Client: The target is the phage major tail protein, TP901-1 family: MKIQRKYMAHYLNAAFTDPEASYVRLGRDLEEYAPELSANVEKKSNILGETSIVIDSYQKQGEVSPYYAEEGDPLFEKLQAILDGDLVLDDLKTDMVEVKLWGDEDGAYPAVKEECYIEIVSYGGDTTGYQIPFNVHYTGVKTKGTFDPSTKTFTAAG

The starting minibinder is: GPTPAANEADARFISERLGNIARRAARAAAGEDDRSPRRQRRQRERDERNLRWLMRMLRAFLRRQ

Predicted starting complex, target first:
């Protein structure tokens, strides 16, 4: 049986640099969220003329477009604060938790937390609503664990 | 100001991403990218957008020093 898209969930930490995590599930306005992996490939040759391909690293990036601003949404409030304060660098750092909801385990679903930087692409939107689309730049720093959607809590393995 | 650890993490992120873009451009110029023309164009467009964003981050980083 095919796994439906809704069972692969993405929770973005709207706390950013604030001490207490505040996970918000992405997808209300999204028809697609498909983080793209870009392998950094190096071609090496030896003095015998033999060539090999080495994958050096992955550069993962996601696009959240559209994102409709909603009053009282902690993610909207934080994105607006980033715009209002012209925030940069470490102030843009947060994490995304990817949750496998098809593996129902008494509210402790398998999950991976990954550090990311948020890039606001634009703001304003159109006559359908105020929009703040953004990109997610994953750093590759991952923590395996579990996620409880009812409490919105990530628990690291180990 | 930011902690030394946060400052180093920002520098590392910016440097690694700029280096990756440069390496991909060099491979393309050498004719060593064997992906389809459509995938190459999409990667180049993504790299161009990311380069502009990373340069803004780099300028902010240098100003903070």

Consultant: All structures and outcomes here are computed predictions, not laboratory measurements.

Client: Does F13I/W53N in the binder sacrifice binding strength?

Consultant: Yes, predicted strength falls sharply. In the starting design, Phe13 on the first helix rests against target Tyr117 and Thr139, and Trp53 on the second covers target Glu119 and His137. The variant has no reliable placement, perhaps because both broad rings are gone.

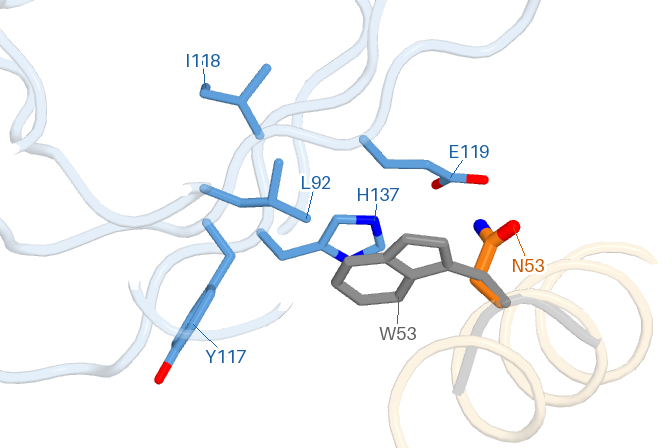
W53N laid onto the starting pose near target Glu119 and His137, with the old side chain gray, the new one orange and target residues blue. The close-ups each come from a single predicted structure, whose polar contacts are dashed; the text goes by what most predictions agree on, which may be fewer bonds.

Client: Is R27N/N50K favourable or unfavourable?

Consultant: Strongly unfavourable, as modelled. Binder position 27 loses its faint touch on target Val41. Lys50 keeps asparagine's hydrogen bond to target Gln61 and reaches His137, but other contacts go, including binder Arg42's salt bridge to target Glu36.

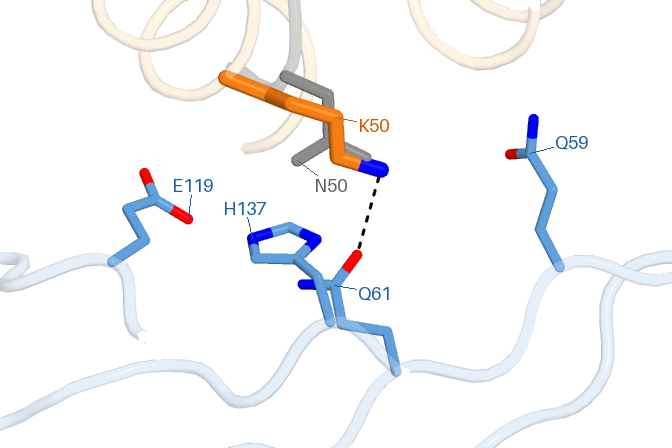
N50K near target Gln61 and His137.

Client: Would you keep F13K/R46Q or drop it?

Consultant: Drop it; predicted binding suffers badly. Binder Arg46 pairs with target Glu36 and hydrogen-bonds to Ser38, Gln61 and the Gln59 backbone. Glutamine lacks its charge, while lysine puts a charge in place of Phe13's ring. No dependable pose emerges.

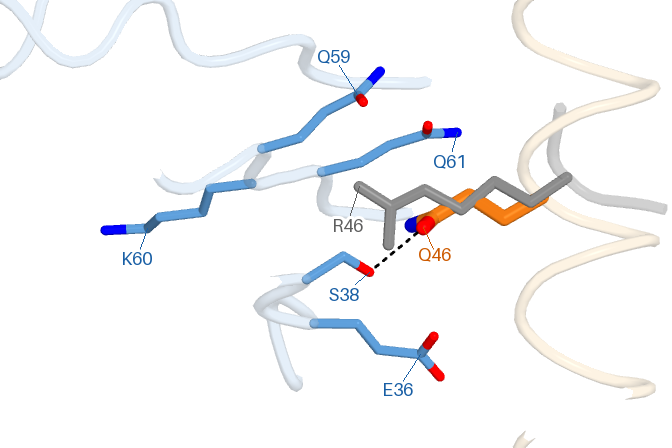
R46Q near target Glu36, Ser38 and Gln61.

Client: Is F13R/W53Y expected to enhance or reduce affinity?

Consultant: It is expected to reduce it greatly. Tyrosine keeps a ring at binder position 53, but arginine may poorly replace Phe13 against target Tyr117. With the placement uncertain, I cannot separate their effects.

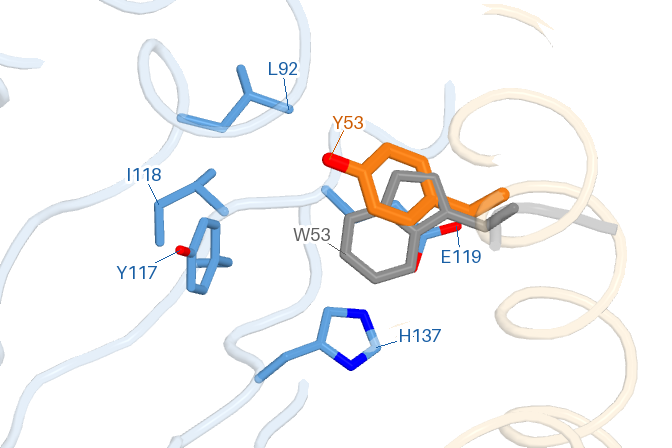
W53Y near target Glu119 and His137.

Client: Would you expect D10F/R64Y to help the binder engage?

Consultant: No, it should hinder engagement. Phe10 lies against target Leu89 and Tyr117 but lacks Asp10's hydrogen bonds to Tyr117 and the Asp90 backbone. Tyr64 meets target Val88 and Leu89, without Arg64's salt bridge to Asp90. Binder Met57 also loses its packing, possibly crowded by the new rings.

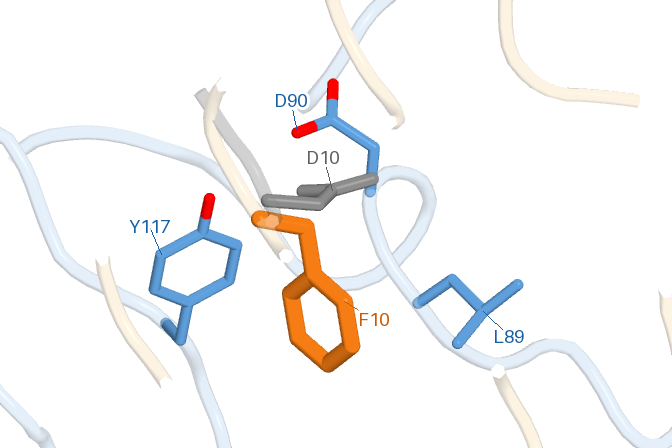
D10F near target Leu89, Asp90 and Tyr117.

Client: Could W53K/R64Y boost binding?

Consultant: No, the prediction is far weaker, with no trustworthy pose. Lysine might seem suited to target Glu119, but it lacks Trp53's flat surface, and binder position 64 again gives up its charge.

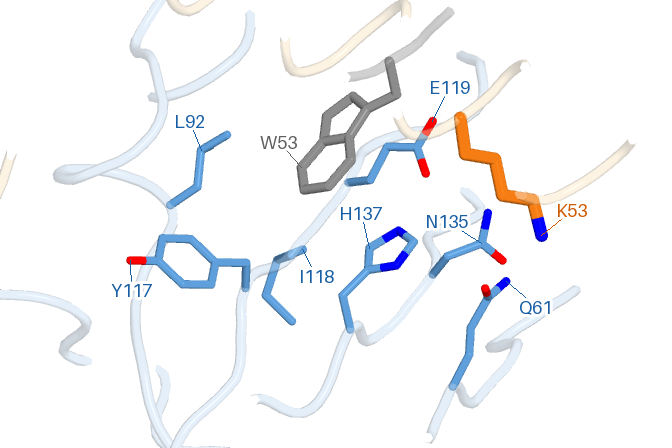
W53K near target Glu119 and His137.

Client: Does D10Y/W53H sacrifice strength?

Consultant: Yes, heavily, in the prediction. Tyrosine adds bulk beside target Leu89, and histidine offers His137 a smaller, more polar ring than tryptophan. Either could explain why the binder finds no convincing position.

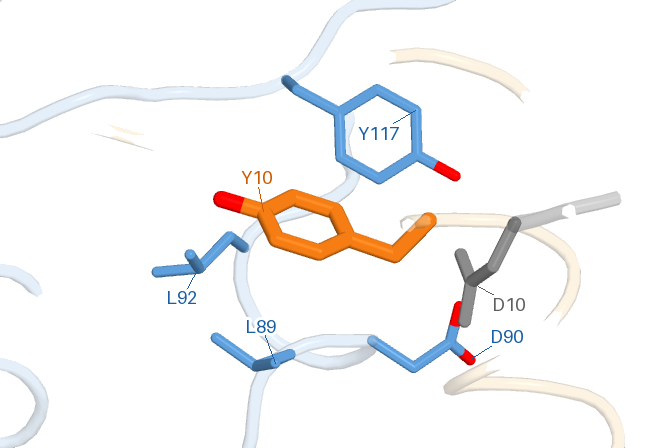
D10Y near target Leu89, Asp90 and Tyr117.

Client: How about W53R/R56Q, favourable or unfavourable?

Consultant: Very unfavourable by prediction, and the pose is unresolved. Binder Arg56 only grazes target Glu119, so I suspect that replacing Trp53's ring with a charged chain matters more.

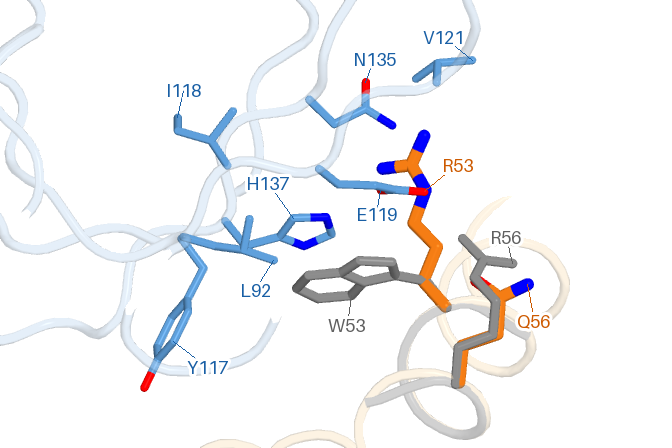
W53R/R56Q laid onto the incumbent's pose near target Glu119 and His137.

Client: Keep or drop R17H/M57F?

Consultant: Drop it; modelled binding is much poorer. His17 hydrogen-bonds to target Gln59 but lacks Arg17's bond to the Tyr138 backbone. Phe57 meets target Leu89 and Tyr117 as methionine does, yet binder Ala6 and Asp10 lose contacts with the Leu89–Asp90 stretch.

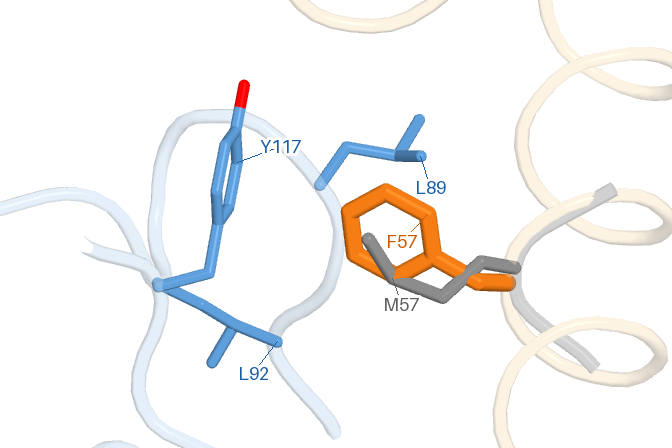
M57F near target Leu89 and Tyr117.

Client: Should D10G/R64Q enhance or reduce affinity?

Consultant: It is expected to do neither, so the incumbent stays. Gly10 hydrogen-bonds through its backbone to target Asp90 and Tyr117, and binder Asn7 gains contacts nearby. Gln64 loses the salt bridge, a cost perhaps offset by removing Asp10's repulsion with target Asp90.

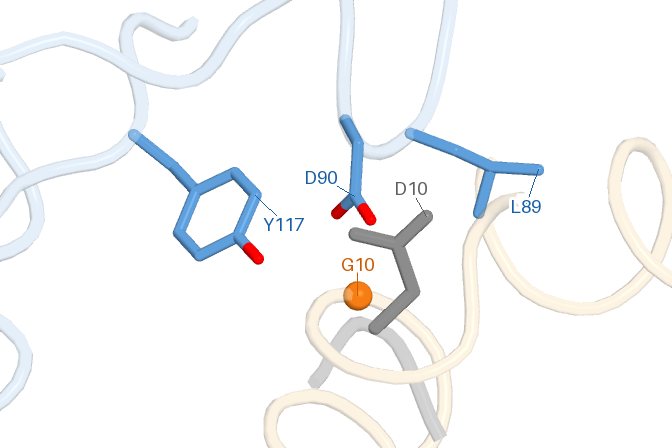
D10G near target Asp90 and Tyr117.

Client: Would P2F/M57F help engagement?

Consultant: No, it is predicted to hinder it. Binder position 2, in a loop, just brushes target Asp90 either way, and Phe57 keeps methionine's partners. The contacts do not explain the loss, though both designs carrying M57F fare worse.

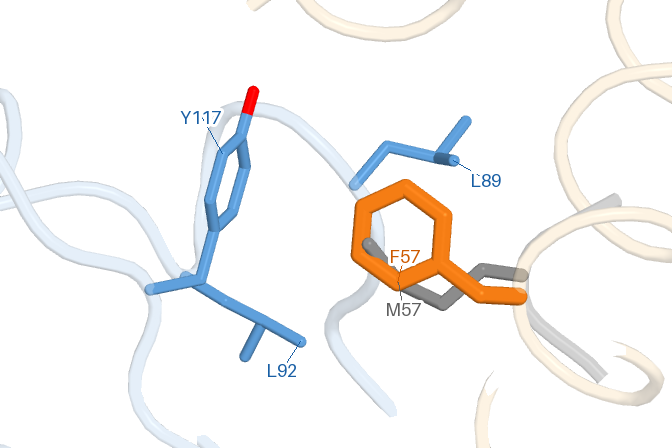
M57F near target Leu89, Leu92 and Tyr117.

Client: Could A6G/F13Y strengthen binding?

Consultant: No, computed binding drops steeply and the placement becomes unreliable. Glycine removes Ala6's methyl from target Asp90 and may loosen the helix. Tyrosine adds a hydroxyl that may not fit by target Tyr117 and Thr139.

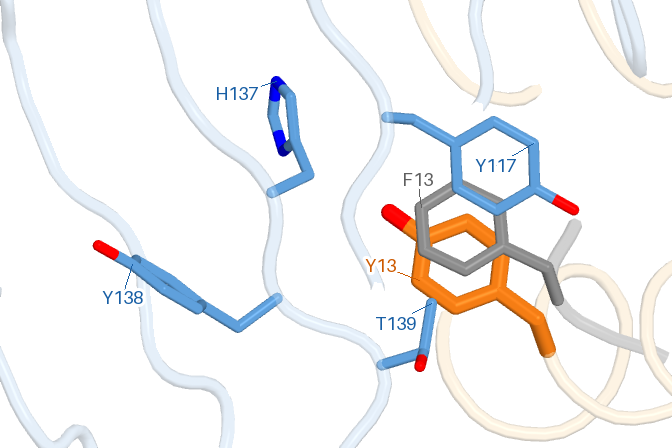
F13Y near target Tyr117 and Thr139.

Client: Does R46I/W53F sacrifice strength?

Consultant: No, predicted strength improves, making this the incumbent. Phe53 keeps target Glu119 and His137 and adds Leu92, so a compact nonpolar ring may fit better. Ile46 only skims target Glu36 and Gln61, showing that arginine's polar network is dispensable in this pairing. Neither substitution can take sole credit.

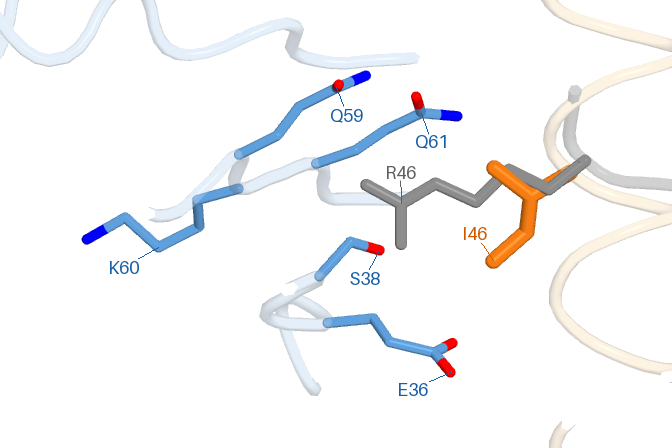
R46I near target Glu36, Ser38 and Gln61.

Client: Is M57D/F61M favourable or unfavourable?

Consultant: Highly unfavourable in the prediction, with no settled pose. Binder Met57 and Phe61 both lean on target Leu89. Aspartate brings a charge to that greasy patch, a plausible cause, though position 61 also loses its ring.

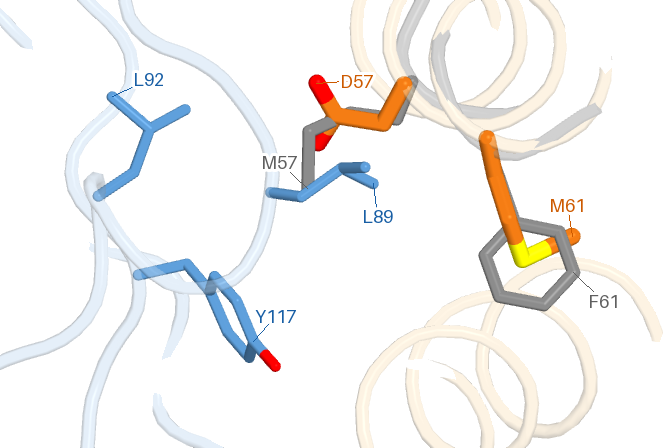
M57D/F61M laid onto the incumbent's pose near target Leu89 and Tyr117.

Client: Would you keep F13L/F53L?

Consultant: Drop it; predicted binding collapses and the placement is doubtful. Both of the incumbent's rings touch target His137, with Phe13 also on Tyr117. Leucine is nonpolar too, suggesting that size or flatness matters at one or both positions.

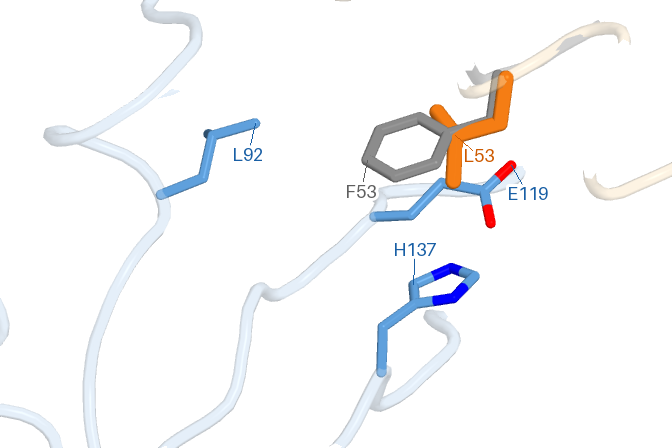
F53L laid onto the incumbent's pose near target Leu92, Glu119 and His137.

Client: Is D10V/R17N likely to enhance or reduce affinity?

Consultant: It is expected to enhance it, and it becomes the incumbent. Val10 nestles against target Leu89 and Tyr117 without aspartate's charge beside Asp90 or an aromatic ring's bulk. Asn17 trades the bond to target Tyr138's backbone for one to Gln59. Binder Gln43 and Ile46 also gain packing on target Ser38 and Gln61, respectively. Either substitution, or both, could be responsible.

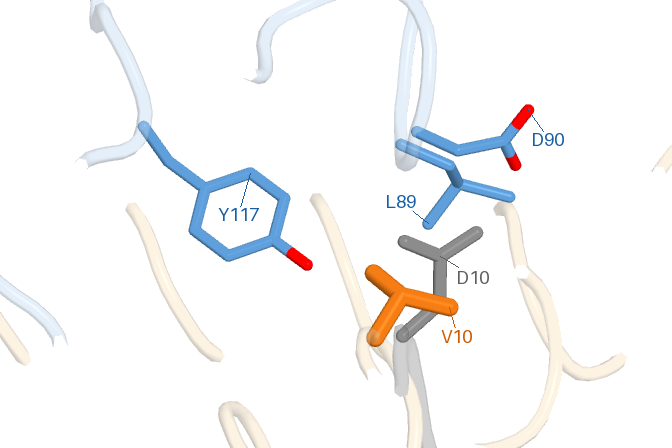
D10V near target Leu89, Asp90 and Tyr117.

Client: Should F13V/A60Y help engagement?

Consultant: No, it should hinder engagement severely. Val13 keeps target Tyr117 but misses His137 and Thr139, and binder Phe53 loses target Leu92. Tyr60 finds only alanine's existing partners, target Val88 and Leu89. The smaller residue 13 is my suspect, though it is not isolated.

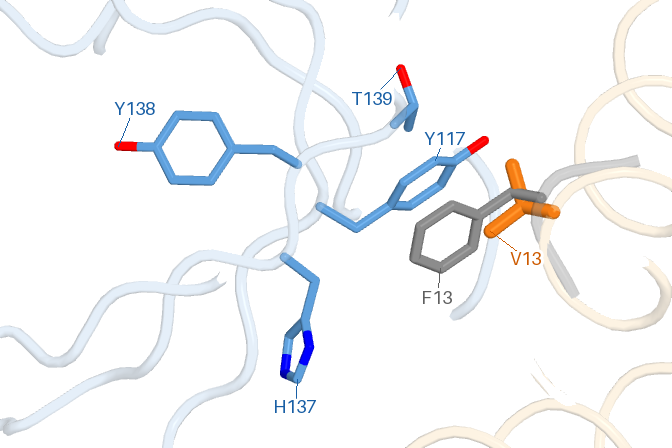
F13V near target Tyr117, His137 and Thr139.

Client: Could Q43N/I46N boost binding?

Consultant: No, it likely reduces modelled binding. Asn43 seems too short to keep glutamine's hydrogen bond to target Ser38, and Asn46 gives up isoleucine's packing on target Glu36, scarcely reaching Gln61. Binder Arg49 also loses its salt bridge to target Glu63.

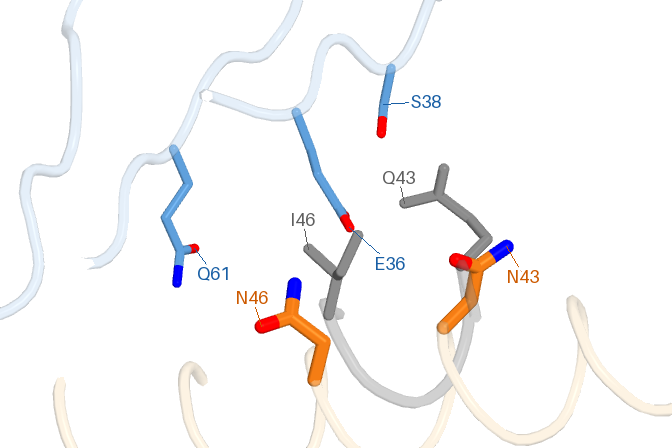
Q43N/I46N near target Glu36, Ser38 and Gln61.

Client: Which design is best overall?

Consultant: The one carrying D10V/R17N/R46I/W53F, predicted to bind far better than the start, with a confidently modelled interface: GPTPAANEAVARFISENLGNIARRAARAAAGEDDRSPRRQRRQREIDERNLRFLMRMLRAFLRRQ

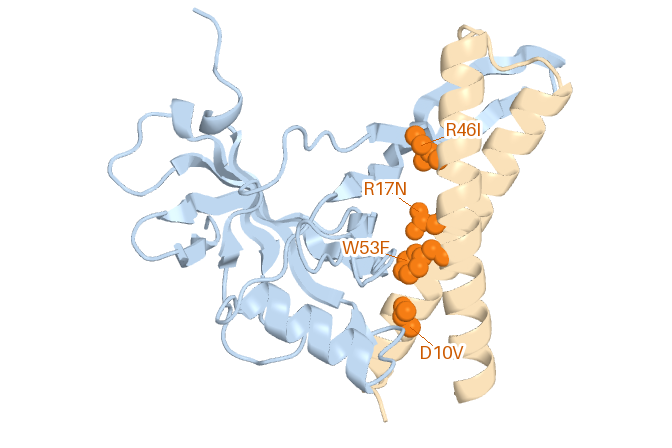
The final complex, with the target pale blue, the binder pale orange and side chains that differ from the start as orange spheres.

Client: What does this target want from a binder?

Consultant: The predictions favor a nonpolar center, with phenylalanines at binder positions 13 and 53 against target Tyr117, His137, Thr139, Leu92 and Glu119. Beside it, binder Val10, Met57, Ala60 and Phe61 cover target Leu89.

Around that center they favor polar partners: binder Asn17, Asn20 and Arg24 for target Gln59 and Asn40, Gln43 for Ser38, and Asn50 for Gln61, with Ile46 packing alongside. Binder Arg42, Arg49 and Arg64 pair with target Glu36, Glu63 and Asp90, respectively.

They disfavor replacing Phe13, putting polar or nonaromatic residues at 53, adding a ring at 10, using a ring or an acid at 57, and placing asparagine at 43 and 46. Every substitution comes paired with another, so these individual preferences remain inferences.